The starting design was a nanobody of 113 residues, modelled against a bacterial HPr domain-containing protein.

Target sequence: MQQVFVKFDDVDQVRNFVNVVNTVEANFELGSGRRIVDPKSILGVFALDLARPQRLVCDSDDSSMLEKISPFLVREKVG

Starting nanobody: EVQLVESGGGVVQPGGSLRLSCVASRILTDSNLMAWYRQTPGNQRDWLATIISPRNIGYADSVKGRFTVSRDNAKNTVYLQMNSLRPEDTALYYCRDLLRDYWGQGTLVTVSS

Predicted complex (target, then binder):
């Protein structure tokens, strides 16, 4: 089990995130408390408050997942 | 099907800068996950950074603040700007298409006085 935090600045980043997550053979939960969605569904992701960072939980501990989702991690301000 | 060719490696002094390029044989789009890795002799390749778009970039802690990745889809090119180089940055640098698992042949960077 891995837990990270992700944030999206616009709709394009959400679309990119959903596409990336759909390439990973693992189960995911996005959000917390009573607002947990399947991030493989773009409609699900838009149900969350996207102005705030969201918790992503993955049932795989493969490091390749982190390499793929690194662009969306909370500490992503670079460049 | 996709070929990736890195270039721009060379010899620089500590504290110096170098810009690497990775040219793809096919059109790169924002759905392509491109990454940079490096490898020293006898070790596995270390992940450095992943880019989807100019605003979707992730870095390994070891290079954060010193390395900057960018891409130019019109030129089918991904760049790695390396600043404040240290001797431990000496390695063979590779680009990779993460989703299709294509690798380039690598470009050598040597940081030495």
């Amino acid at each position: 089990m891995q837990q990270v935090f992700v944030k999206f600045d616009d709709v394009d980043q959400v679309r990119n995130f959903v596409n990336v997550v759909n390439t990973v053979e693992a189960n995911f939960e996005l959000g917390s408390g009573r607002r947990i969605v399947d991030p493989k569904s773009i409609l699900g992701v838009f149900a969350l408050d996207l102005a705030r960072p969201q918790r992503l939980v993955c049932d795989s501990d493969d490091s390749s997942m982190l390499e793929k989702i690194s662009p969306f991690l909370v500490r992503e301000k670079v460049g | 099907e996709v070929q990736l060719v890195e270039s721009g490696g060379g010899v620089v002094q500590p504290g110096g800068s170098l810009r690497l390029s990775c040219v793809a044989s096919r059109i790169l789009t924002d759905s392509n996950l491109m990454a940079w890795y490096r490898q020293t002799p006898g070790n596995q390749r270390d992940w450095l950074a992943t880019i989807i778009s100019p605003r979707n970039i992730g870095y390994a802690d070891s290079v954060k603040g010193r390395f900057t990745v960018s891409r130019d889809n019109a030129k089918n090119t991904v760049y790695l700007q390396m600043n404040s180089l240290r001797p431990e940055d000496t390695a063979l640098y590779y680009c990779r298409d993460l989703l299709r698992d294509y690798w380039g042949q690598g470009t050598l960077v040597t940081v030495s006085s």

All structures and outcomes here came from computation, not from experiment. Residues are numbered sequentially along each chain, not by an antibody scheme.

The nanobody sat on a mostly helical surface. Its framework residues Tyr37 and Trp47 lay against target Glu67, which also formed hydrogen bonds with Tyr37 and, through its backbone, with Thr50 of CDR2. In the same loop, Ile52 covered target Asn16, Pro71 and Phe72, while Leu33 of CDR1 and Leu99 of CDR3 met target Lys68. Each variant was made from, and compared with, the best design so far, called the template.

The first mutation, R96E, reversed the charge of a CDR3 arginine that grazed target Glu67. The variant scored far below the template and could not be placed reliably on the target. Repulsion between the two glutamates may have contributed, as may the loss of the arginine itself.

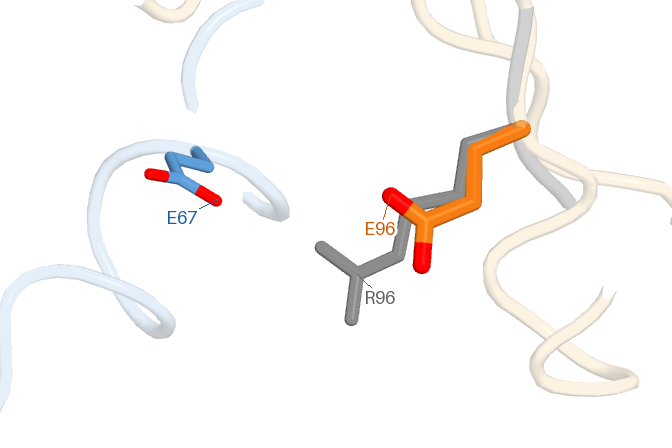
R96E is laid onto the template's pose beside target Glu67, with the old side chain gray, the new one orange and the target blue. Only one of the repeated predictions is pictured each time, with dashes for its possible hydrogen bonds; only those that persist from model to model count as bonds in the text.

D30L and G58E were made together. Binder Asp30 had brushed target Asn16, and Gly58 had lain at the edge of target Ser70 and Pro71. Predicted binding was far weaker, with no dependable pose. A glutamate might not fit where glycine had been, but the two effects could not be separated.

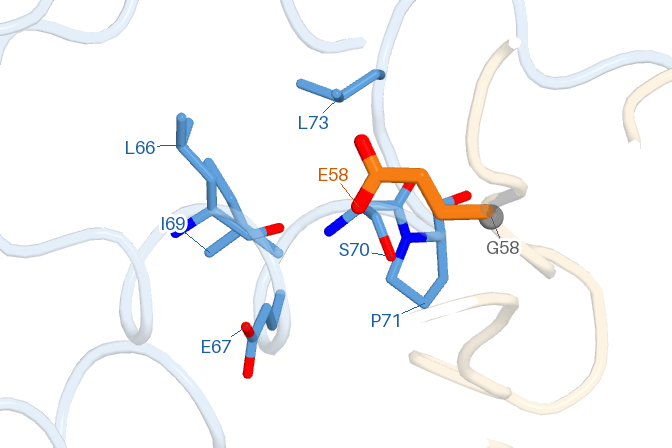
G58E is overlaid on the template's pose among target Leu66, Glu67, Ile69, Ser70, Pro71 and Leu73.

D30N changed the same aspartate and came with N56R, at a CDR2 asparagine resting on target Gln13. This variant scored level with the template and was not kept. Asn30 made a backbone hydrogen bond to target Asn16, while Arg56 met target Pro71 and formed a salt bridge with Asp9. The arginine also approached target Lys7, whose like charge may have offset those gains.

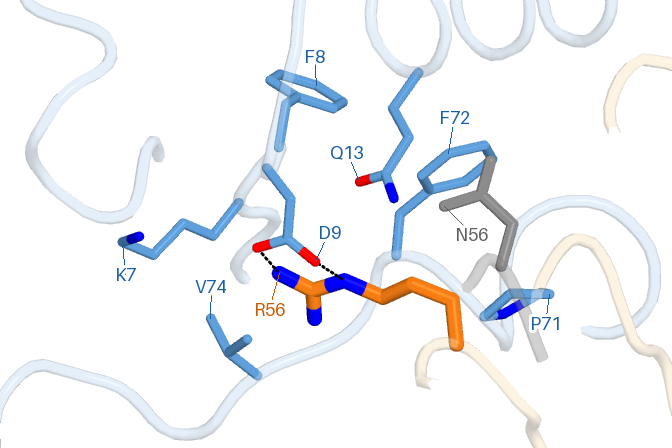
N56R is shown with target residues including Lys7, Asp9, Gln13 and Pro71.

I57W enlarged a CDR2 residue that only skimmed target Ser70 and Pro71. The variant was predicted to bind more tightly and became the template. Trp57 lay against target Arg75, suggesting that its broad ring reached a surface that isoleucine could not.

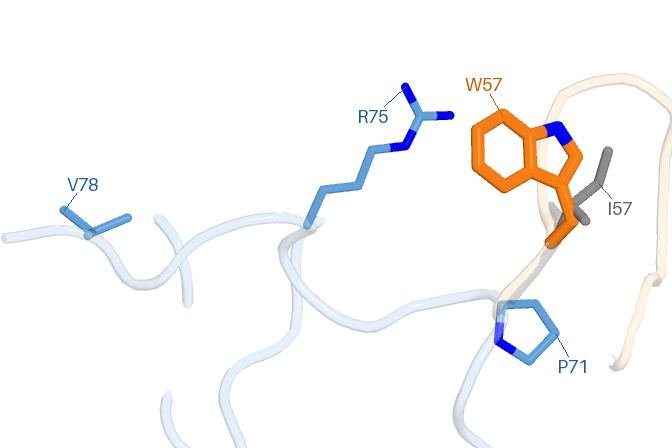
I57W is shown with target Pro71, Arg75 and Val78.

With Trp57 in place, D30T replaced the aspartate beside target Asn16. Predicted binding was essentially unchanged, so the template stayed. Thr30 formed a hydrogen bond with Asn16, which perhaps did little more than replace one to water.

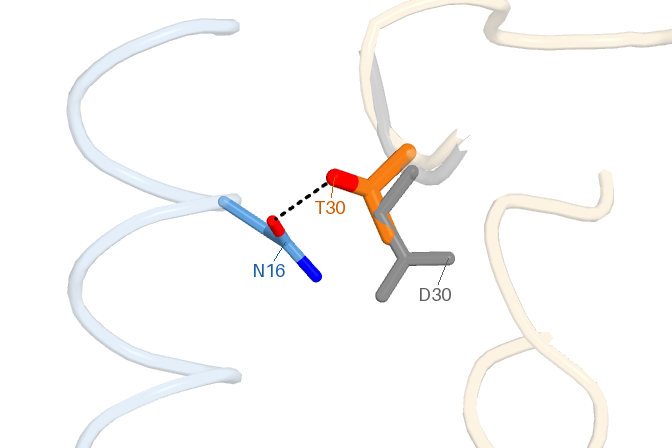
D30T appears beside target Asn16.

G58P altered the glycine near target Ser70 and Pro71, and L98E replaced a CDR3 leucine that leaned on target Lys68. Together they scored far below the template, and no convincing pose emerged. Proline may have strained the backbone, or glutamate may have cost nonpolar contact while bringing negative charge near target Glu67.

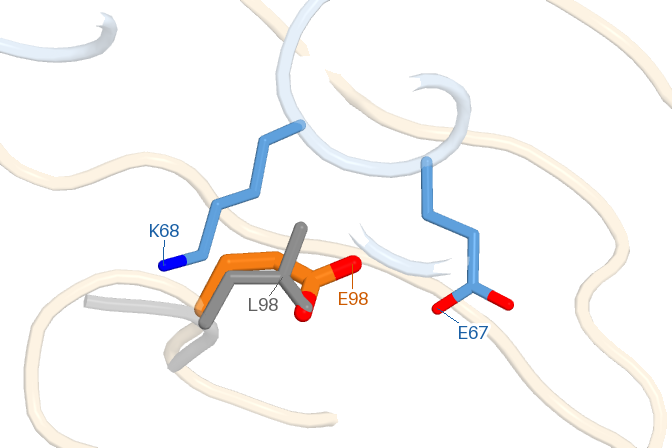
L98E is laid onto the template's pose near target Glu67 and Lys68.

D30A trimmed the aspartate next to target Asn16 to a methyl group. The variant scored about the same as the template and was set aside. Alanine touched Asn16 just as lightly, so the aspartate's charge appeared dispensable.

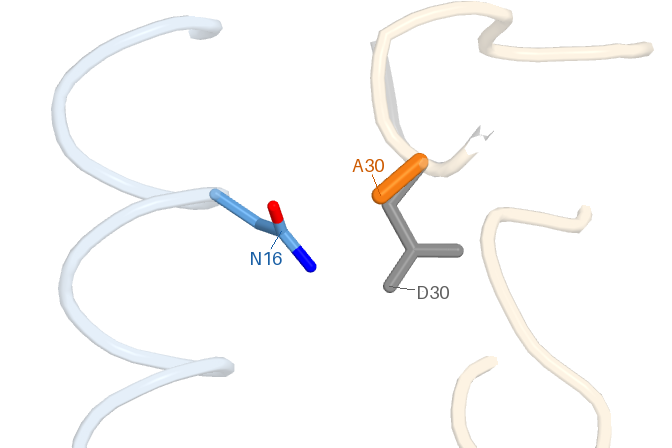
D30A is drawn with target Asn16.

L33V shortened a leucine now resting on target Val20 and Lys68, while W57I removed the tryptophan from target Arg75. The pair was predicted to bind far worse and gave no reliable pose. Because the starting design had docked with Ile57, the shorter Val33 was the likely reason the pose was lost.

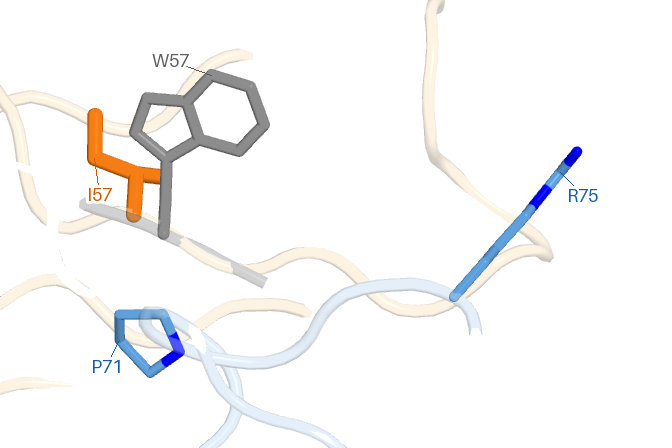
W57I is shown with target Pro71 and Arg75.

L33F put a ring at that leucine's position, and T50I replaced the threonine that touched target Pro71 and bonded to the backbone of Glu67. This variant scored far below the template, with its placement uncertain. Isoleucine has no hydroxyl for that bond, and phenylalanine may have crowded the site, so either could have been responsible.

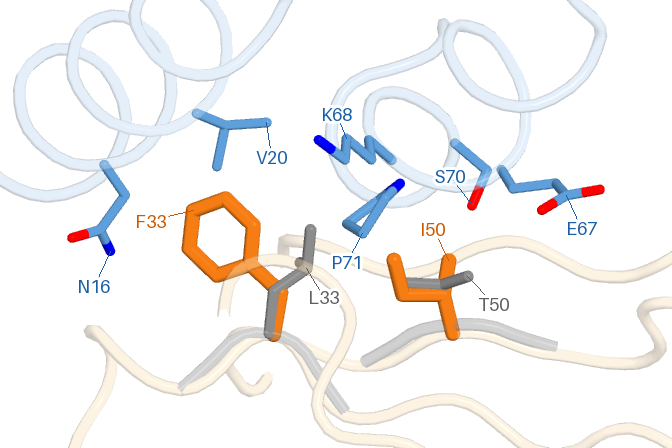
L33F and T50I are overlaid on the template's pose near target Asn16, Val20, Glu67, Lys68, Ser70 and Pro71.

R96I exchanged the arginine near target Glu67 for a nonpolar residue. Predicted binding was much weaker, and the model found no trustworthy pose. Since neutral and acidic replacements fared alike, repulsion alone could not explain both. Arg96 probably supplied a useful positive charge or supported the binder's own loop.

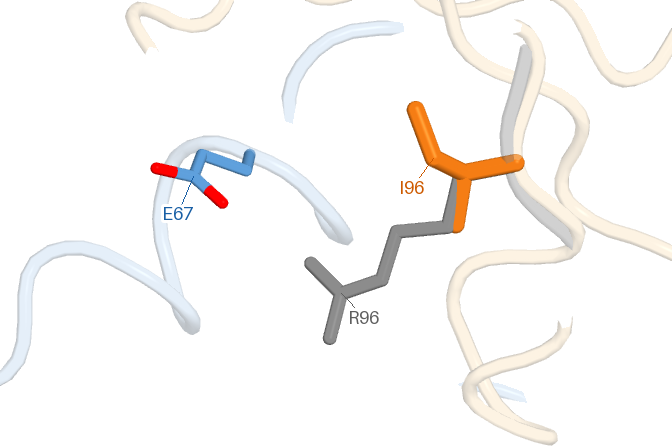
R96I is laid onto the template's pose beside target Glu67.

L33M put a flexible, unbranched chain where leucine met target Val20 and Lys68. It scored below the template. Met33 kept both contacts, binder Asn56 gained a hydrogen bond to the backbone of target Pro71, and binder Leu99 traded target Lys68 for Val20. These contacts did not clearly explain the decline, though leucine's shape may simply have fitted better.

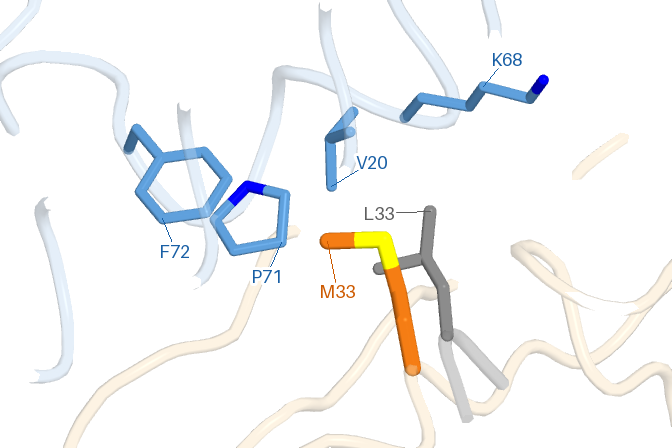
L33M appears with target Val20, Lys68, Pro71 and Phe72.

T50M and W57R replaced the threonine bonded to target Glu67 and the tryptophan lying on target Arg75. The variant was predicted to bind far more weakly and lacked a credible pose. Losing the hydroxyl and setting one arginine near another were both plausible causes.

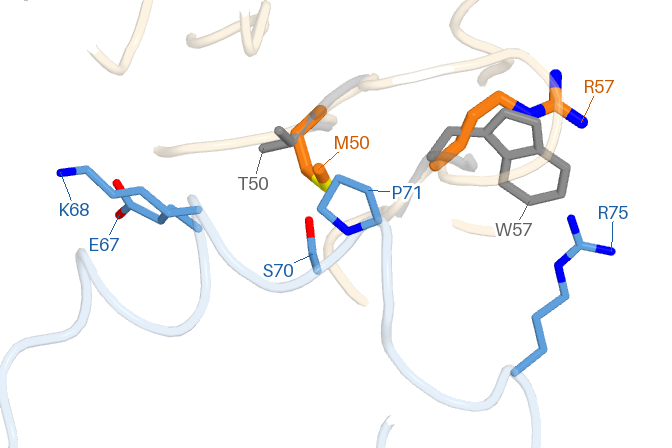
T50M and W57R are overlaid on the template's pose with target Glu67, Lys68, Ser70, Pro71 and Arg75.

L99W enlarged the CDR3 leucine that contacted target Thr23 and Lys68. Predicted binding was worse. Trp99 held on to Thr23 but not Lys68, and binder Asn56 lost the hydrogen bond it made to target Gln13 in the template. The bulky ring may have nudged the nanobody out of position.

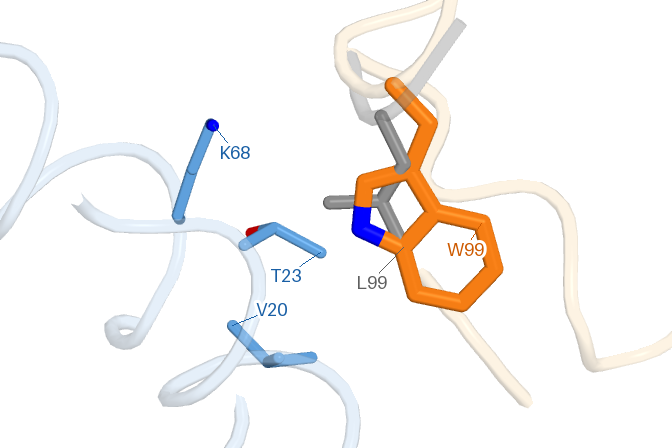
L99W is drawn with target Val20, Thr23 and Lys68.

N56H changed that asparagine on target Gln13, and L98M changed the leucine on target Lys68. The variant scored above the template, and both mutations were carried forward. His56 stayed against Gln13 and formed a hydrogen bond with target Asp9. Met98 spanned target Glu67 and Lys68, although binder Tyr37 lost its packing against Glu67. Either new side chain could have helped by reaching an additional partner.

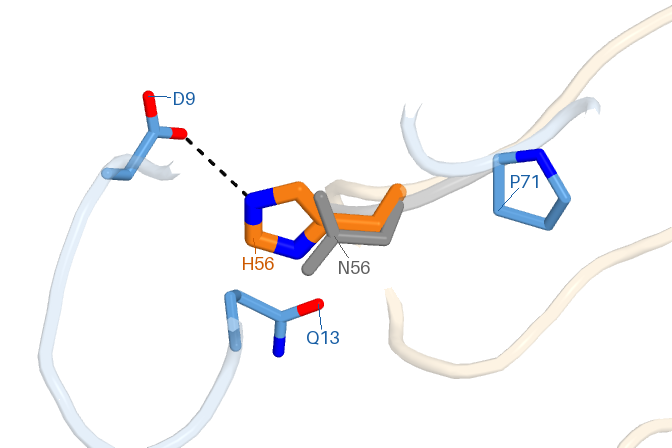
N56H is shown with target Asp9, Gln13 and Pro71.

On this template, L33Y placed tyrosine where leucine touched target Val20 and Lys68. The variant scored far lower and could not be docked with confidence. As with the other replacements there, the result suggested a space closely matched to leucine.

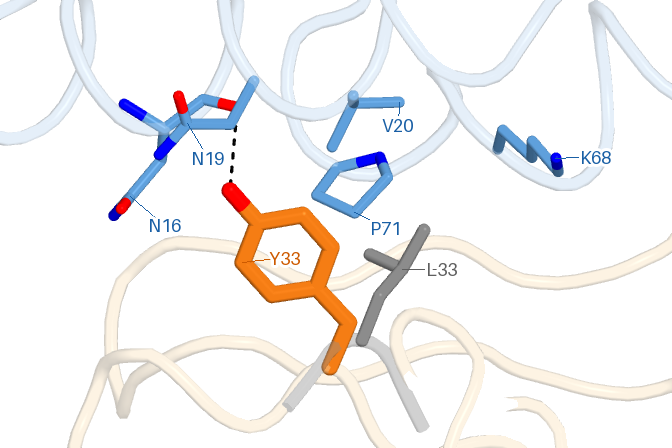
L33Y is laid onto the template's pose among target Asn16, Asn19, Val20, Lys68 and Pro71.

N32D added a negative charge at a CDR1 position that had no consistent contact with the target. The variant was predicted to bind better and became the template. Asp32 made no lasting contact either, but its neighbours Asp30 and Ser31 gained hydrogen bonds to target Asn16, the former a backbone bond, and binder Tyr37 again lay against target Glu67. The mutation probably acted indirectly, by adjusting the loop.

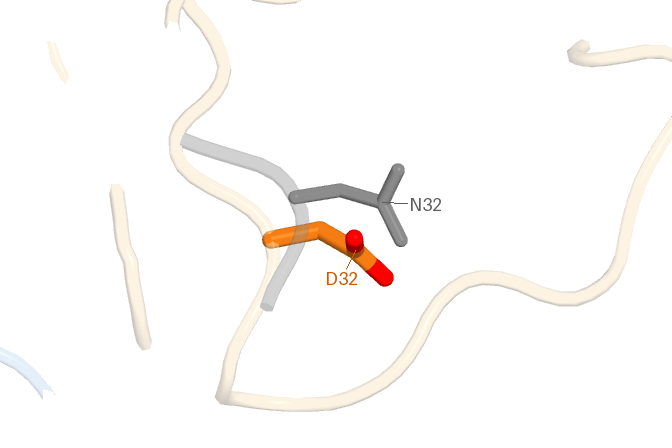
N32D is shown with no target residue close enough to be drawn.

That variant was the best overall. It carried N32D, N56H, I57W and L98M, scored far above the starting design and had a confidently modelled interface.

Final nanobody: EVQLVESGGGVVQPGGSLRLSCVASRILTDSDLMAWYRQTPGNQRDWLATIISPRHWGYADSVKGRFTVSRDNAKNTVYLQMNSLRPEDTALYYCRDMLRDYWGQGTLVTVSS

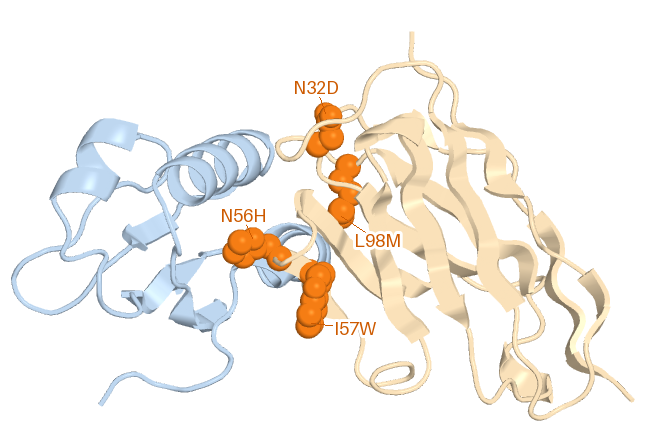
The final complex is shown with the target pale blue, the binder pale orange and the mutated side chains as orange spheres.

For this target, the predictions favored a binder that covered target Glu67, Lys68, Ser70 and Pro71 with closely fitting side chains. On the binder, that meant leucine at 33, aromatics at 37 and 47, a hydrogen-bonding threonine at 50 and isoleucine at 52, with arginine retained at 96 despite its slight contact. Histidine at 56 and methionine at 98 were favored as a pair. Tryptophan was preferred at 57, although its contact with target Arg75 was not evident in the final model. Aspartate at 32 seemed to help CDR1 engage target Asn16, while position 30 tolerated several small residues.

The predictions argued against replacing binder Leu33 or Arg96, and against tryptophan at 99. Changes at Thr50 and Gly58, and glutamate at 98, also looked risky, although each was tried only alongside another mutation.